# A nanobody against a streptococcal MutR-family regulator

The starting design was a nanobody (VHH) modelled against helices of a MutR-family positive transcriptional regulator from Streptococcus. All structures and binding outcomes here were predicted by computer rather than measured.

Target sequence: MLLNGFLASIECEEFTNAYYFKGVIKEHFYKENETYFRIVYLWAEGLLDSKQGRVKEGQKKMEDAVRIFEMLGCNKSAEYYRKTTDA

Starting nanobody: QVQLVESGGGSVQAGGSLRLSCAASGVTSGIVLVGWFRQAPGKQREFVAAILLSDDDTYYADSVKGRFTITRDNAKNTMYLQMDSLKPEDTAVYYCNANKAVGGTDRIDYWGQGTQVTVSS

Predicted structure:
């Protein structure tokens, strides 16, 4: 729910909303230790950075997220996010 | 070049605790992720836990979440795996790993030689 709102806000370039979702997620959800959630969140932060002009920093976060999916053996997710990073 | 040396393995009864250490030496600049994998006899190596060094965020396999805690001491170039509430299925050789970004999208993995953890019922 919150992660989907974060991603949608970034994709629609609604950055005020994106930063609102980021703040709520970090304060309330991030400590729940849902590994898949945290990896997608890292990737989403990378996307936000890229759309805000921090392209190198954003790309690095997105590549790191893909690597963590690979370490977990979540190969379908790794492939999906790698293709989305490259798009 | 990065060398990784694990220590702290041993035998414990189920429900017990162990703390593994991994000391890194050599050229550690460019390391992005550090973590632990394990391999039980006859099984494939599986992910246990990792730290992303840029923000110290942590990631855990579902099988160990809530029982294992990964930490690091940057001043000592050492990371730790605190293993609590150990179960017989945690029995494995534990390997520390460092992932280094080397340009473009290229990555190099460094591995320790492993330390045995045995949990008896």
């Amino acid at each position: 729910m919150l992660l989907n709102g974060f991603l949608a806000s970034i994709e629609c370039e609604e950055f005020t909303n994106a930063y609102y979702f980021k703040g709520v997620i970090k304060e309330h959800f991030y400590k729940e230790n849902e590994t898949y959630f945290r990896i997608v969140y890292l990737w989403a932060e990378g996307l936000l950075d890229s759309k805000q002009g921090r392209v190198k920093e954003g790309q690095k976060k997105m590549e790191d997220a893909v690597r963590i999916f690979e370490m977990l053996g979540c190969n379908k997710s790794a492939e999906y996010y790698r293709k989305t990073t490259d798009a | 070049q990065v060398q990784l040396v694990e220590s702290g393995g041993g035998s414990v009864q189920a429900g017990g605790s162990l703390r593994l250490s991994c000391a890194a030496s050599g050229v550690t600049s460019g390391i992005v992720l550090v973590g632990w994998f394990r391999q039980a006899p006859g099984k494939q190596r599986e992910f246990v836990a990792a730290i992303l060094l840029s923000d110290d965020d942590t990631y855990y396999a579902d099988s160990v979440k809530g029982r294992f805690t990964i930490t690091r001491d940057n001043a000592k170039n050492t990371m730790y795996l605190q293993m609590d509430s150990l179960k017989p299925e945690d029995t494995a050789v534990y390997y520390c790993n460092a992932n280094k970004a080397v340009g473009g999208t290229d990555r190099i993995d460094y591995w320790g030689q492993g330390t045995q953890v045995t949990v008896s019922s």

Numbering is sequential along each chain, and residues belong to the nanobody unless labelled as the target's.

In CDR1, L33 rested on target R67 and I68, while framework F37 and F47 covered target M71. In CDR2, L52 lay against target L42 and D64, Y59 against target T35, R38, I39 and I68, and D57 bonded to target Y30 and R38. In CDR3, R107 and D109 formed salt bridges with target D64 and R67, respectively. This design was the first baseline, the best so far against which each variant was compared.

## Variant 1

With L to V at position 52, D to E at 57 and Y to F at 59, predicted affinity fell. The shorter V52 only grazed target L42 and D64, and F59 exchanged target T35 for L42. E57 gained a salt bridge to target K26 but approached the like-charged target E45. Looser packing and repulsion may both have contributed.

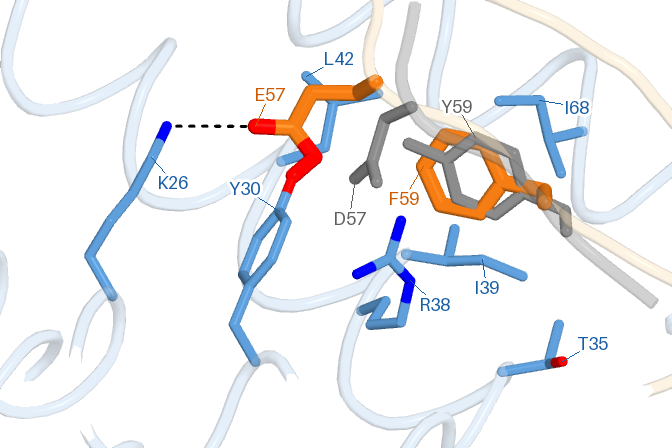
Y to F at 59 and D to E at 57 near target K26, Y30 and R38, with old side chains gray, new ones orange and target residues blue. Here and below, any dashes link polar atoms that lie close in one sampled model; the text follows the consensus of the predictions, so the two can differ.

## Variant 2

V to M at position 32, L to W at 33 and Y to V at 59 came out far behind in the prediction. No reliable pose emerged. Possibly the enlarged CDR1 residues crowded the target helix while valine left the tyrosine's site underfilled.

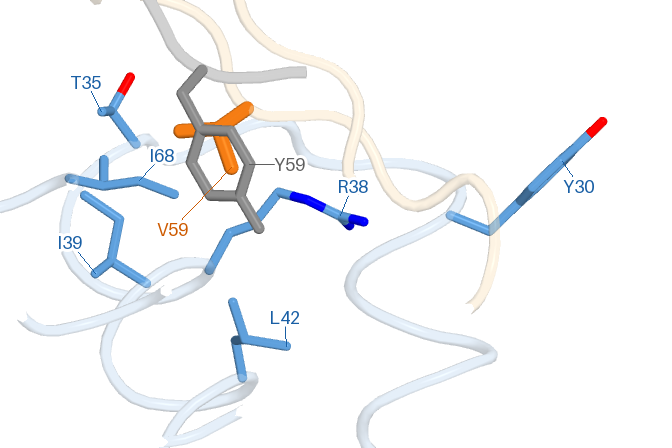
Y to V at 59, with target T35, R38, I39 and I68.

## Variant 3

V to S at position 32, L to I at 33 and I to Y at 108 improved the modelled interface. V32 had only brushed the target, whereas S32 hydrogen-bonded to target D64, a natural partner for a hydroxyl. I33 added contacts with target D64 and M71, and position 108 still made no steady contact. Although Y60 and K65 lost their hydrogen bonds to the target, this became the baseline.

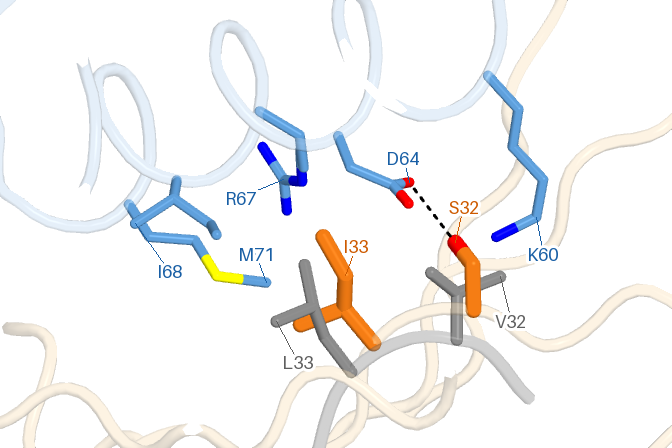
L to I at 33 and V to S at 32, near target D64, R67 and M71.

## Variant 4

A to Y at position 101, G to P at 104 and T to G at 105 raised predicted affinity. Previously idle positions now participated: Y101 lay against target K60 and E63, and P104 against target Q59. G105 replaced threonine's packing on target E63 with a backbone hydrogen bond, and R107 bonded to that residue's backbone. Proline's rigidity and glycine's flexibility may together have fitted the loop to the helix. All three mutations joined the baseline.

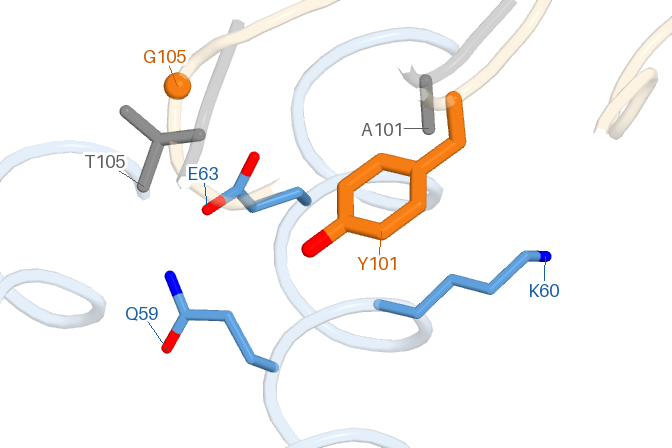
T to G at 105 and A to Y at 101, beside target Q59, K60 and E63.

## Variant 5

S to R at position 29, L to V at 53 and V to L at 102 were together predicted to be neutral. None of these positions touched the target steadily before or after, which probably explains the tolerance. The baseline stayed.

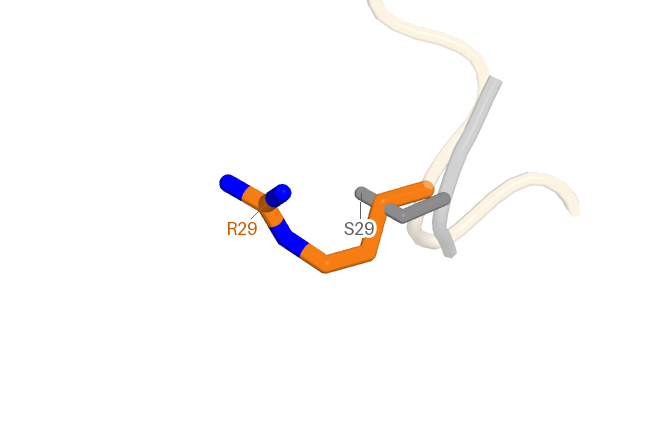
S to R at 29, with no target residue close enough to draw.

## Variant 6

The calculation strongly disfavored D to R at position 57, Y to G at 59 and R to L at 107. It found no dependable pose. The mutations removed the charge partners of target R38 and D64 and stripped away a well-packed ring. R57 might also have repelled target R38.

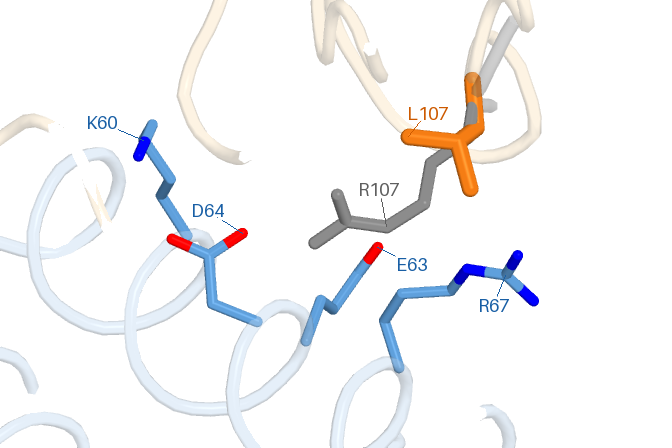
R to L at 107 near target E63, D64 and R67, with the variant overlaid on the baseline pose.

## Variant 7

G to P at position 103, R to Q at 107 and D to N at 109 came out behind in the prediction. Q107 and N109 still made hydrogen bonds, but the salt bridges to target D64 and R67 vanished, suggesting that charge mattered here. P103 made no steady contact, and its neighbors P104 and G105 lost theirs, so loop shape may also have suffered.

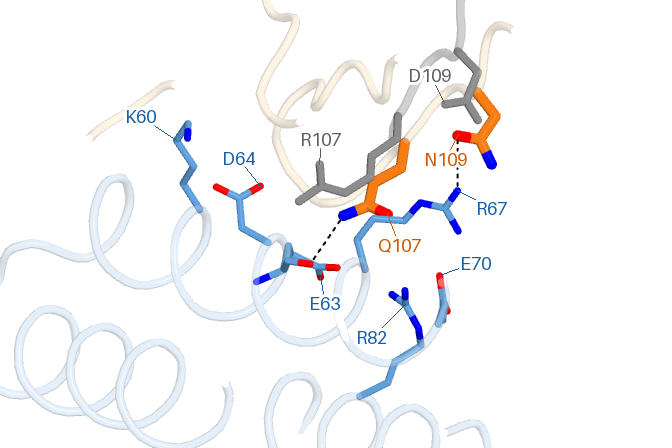
R to Q at 107 and D to N at 109, near target E63, D64 and R67.

## Variant 8

S to F at position 32, L to W at 52 and G to R at 105 were predicted to be strongly deleterious. The model could not place the nanobody with confidence. All three added bulk at contacting positions, plausibly too much, and phenylalanine could not replace serine's bond to target D64.

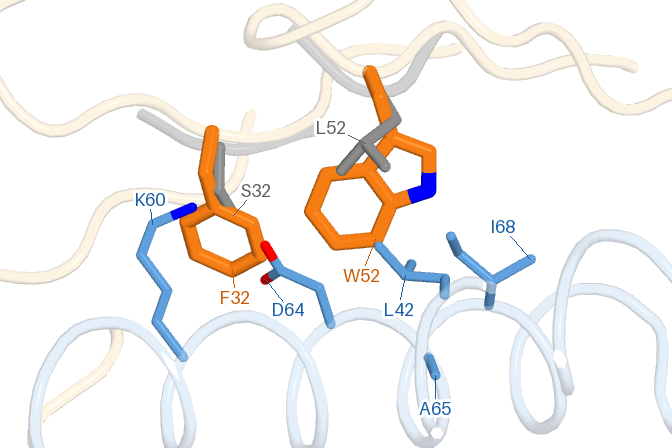
L to W at 52 and S to F at 32 near target L42, D64 and I68, overlaid on the baseline pose.

## Variant 9

After S to Y at position 32, I to V at 33 and Y to K at 101, the modelled interface deteriorated. Y32 leaned on target R67 instead of bonding to target D64, and the smaller V33 kept only target M71. K101 traded aromatic packing for a salt bridge with target E63, which apparently did not offset the losses.

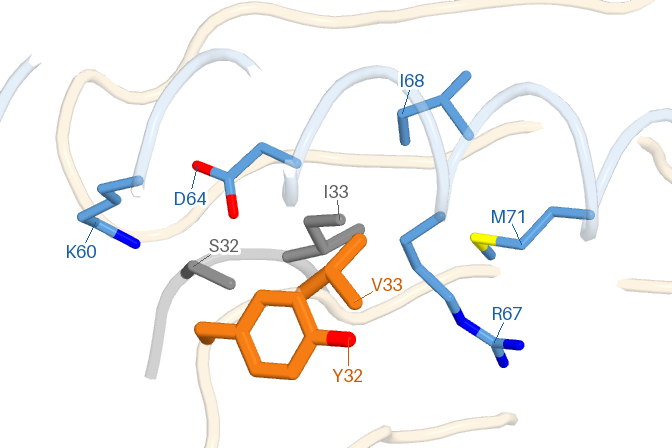
I to V at 33 and S to Y at 32, near target D64, R67 and M71.

## Variant 10

S to V at position 32, P to G at 104 and G to T at 105 lowered predicted affinity. These reversions to starting residues gave up the hydrogen bonds to target D64 and E63 and the contact with target Q59. The result supported S32, P104 and G105 as a group without separating their contributions.

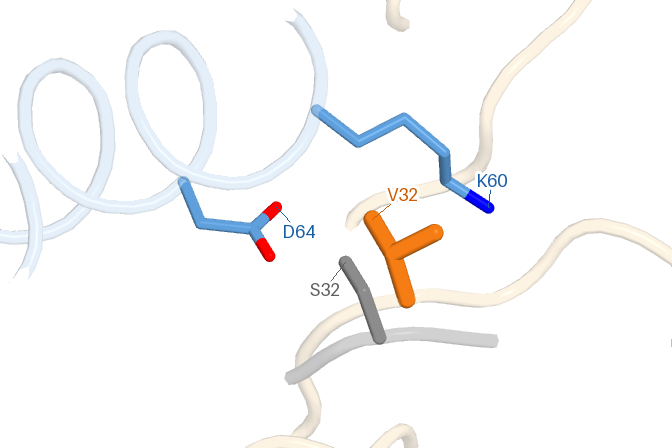
S to V at 32, beside target K60 and D64.

## Variant 11

L to S at position 53, Y to R at 101 and Y to E at 108 left predicted affinity about level. R101 retained the packing on target K60 and formed a salt bridge with target E63, so its long, charged side chain seemed a fair substitute for tyrosine. Positions 53 and 108 remained out of steady contact. The baseline was kept.

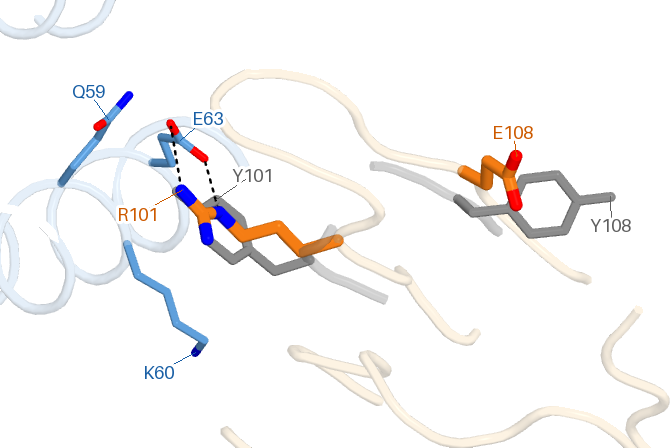
Y to R at 101 and Y to E at 108, with target Q59, K60 and E63.

## Variant 12

D to N at position 55, V to L at 102 and D to I at 106 made little difference to the prediction. N55 skimmed target Y30, as aspartate had, and also target L42. I106 lost a marginal contact with target E63, and L102 made none. These positions appeared peripheral, and the mutations were not retained.

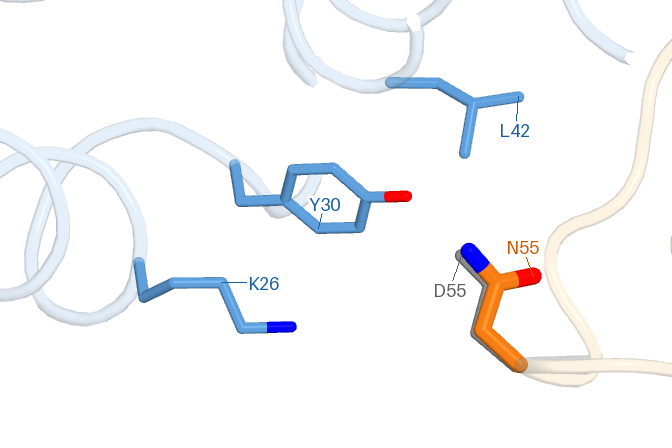
D to N at 55, near target Y30 and L42.

## Variant 13

The calculation was essentially indifferent to L to V at position 53, Y to R at 101 and D to V at 106. R101 again lay along target K60 and paired with target E63, while V53 and V106 made no steady contact. The baseline stood.

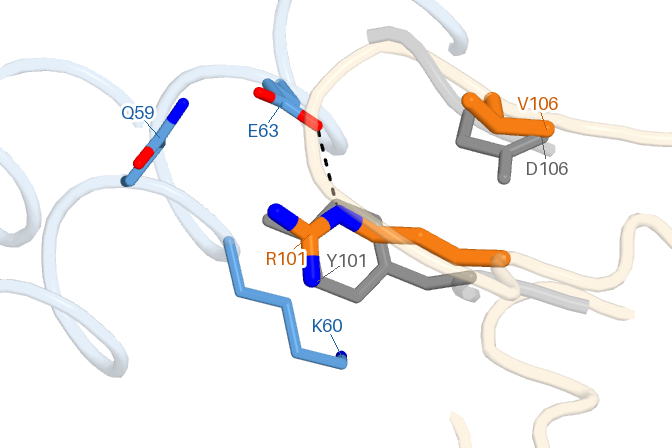
Y to R at 101 and D to V at 106, with target Q59, K60 and E63.

## Variant 14

A to V at position 50, D to L at 57 and Y to I at 59 were disfavored by the calculation. V50, like alanine, hardly reached target M71. L57 still touched target R38 but could form neither that salt bridge nor the hydrogen bond to target Y30. I59 gained target L72 but lost target I39 and I68, suggesting that a branched side chain covered this patch less well than a ring.

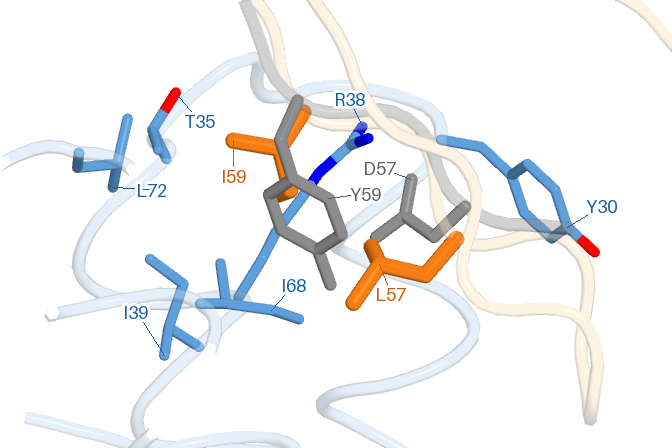
Y to I at 59 and D to L at 57, near target Y30, R38, I39 and I68.

## Variant 15

Predicted affinity fell with S to Y at position 32, T to P at 58 and P to E at 104. P58 preserved the backbone bond to target R38. Y32 touched target D64 and R67 without serine's hydrogen bond, E104 left target Q59, and Y101 lost its packing. The likelier costs therefore lay in CDR1 and CDR3.

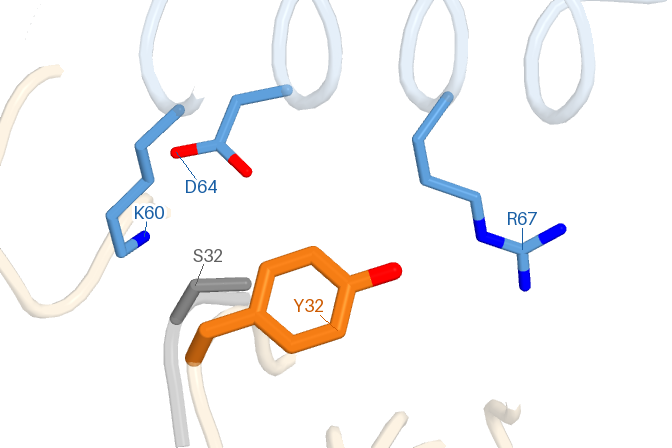
S to Y at 32, near target K60, D64 and R67.

## Variant 16

With L to W at position 52, D to A at 57 and P to Y at 104, the modelled interface deteriorated sharply. W52 lost target I68 but reached target K61 and hydrogen-bonded to target D64, while Y104 kept the contact with target Q59. A57 gave up both polar bonds to target Y30 and R38. That was the clearest loss, although the contacts alone did not explain so large a drop.

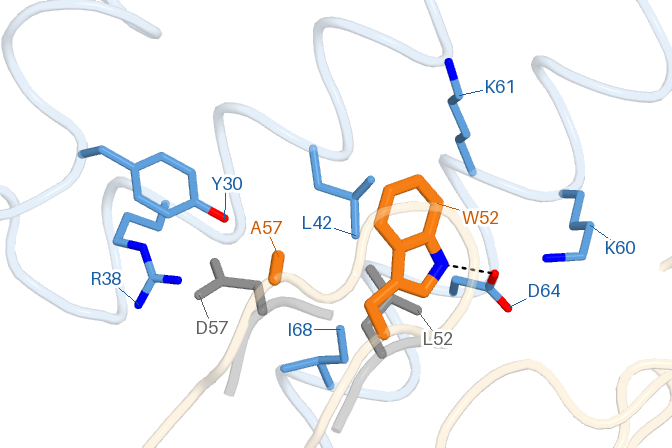
L to W at 52 and D to A at 57, near target Y30, R38, L42 and D64.

## Variant 17

Y to K at position 101, G to D at 105 and R to K at 107 were predicted to be deleterious. K101 paired with target E63, but D105 and K107 made no steady contact. Aspartate may have been repelled by target E63, and lysine, despite its charge, lacks the broad guanidinium group with which arginine can make several bonds at once.

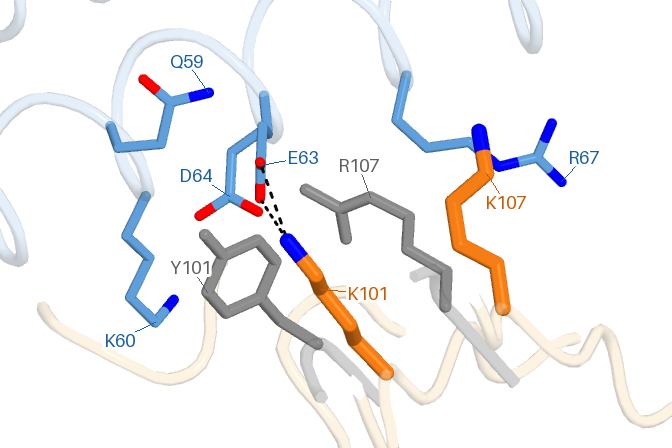
Y to K at 101 and R to K at 107, near target K60, E63, D64 and R67.

## The final design

Variant 4 was the best overall, carrying S32, I33, Y101, P104, G105 and Y108 as its changes from the start. It came out far ahead of the starting design in the prediction, with a moderately confident interface.

Final nanobody: QVQLVESGGGSVQAGGSLRLSCAASGVTSGISIVGWFRQAPGKQREFVAAILLSDDDTYYADSVKGRFTITRDNAKNTMYLQMDSLKPEDTAVYYCNANKYVGPGDRYDYWGQGTQVTVSS

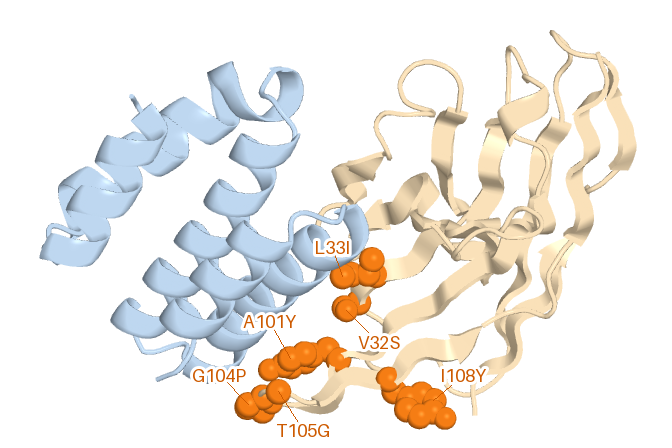
The whole final complex, with the target pale blue, the nanobody pale orange and side chains that differ from the start as orange spheres.

## What this target wants from a binder

Because mutations were tested in groups, preferences at single positions are inferences. The predictions favored a hydrophobic center: I33, F37 and F47 on target M71, L52 on target L42 and I68, and Y59 across target T35, I39 and I68. Around it they favored matched polar partners: D57 for target Y30 and R38, a small hydroxyl at 32 and arginine at 107 for target D64, and D109 for target R67. Along target Q59, K60 and E63, they favored P104 and G105 with tyrosine or arginine at 101.

Positions 29, 53, 55, 102, 106 and 108 tolerated the substitutions tried. The calculation disfavored variants that added bulk at 32, 52 or 105, shrank 59, or replaced D57 or R107, even with residues of the same charge.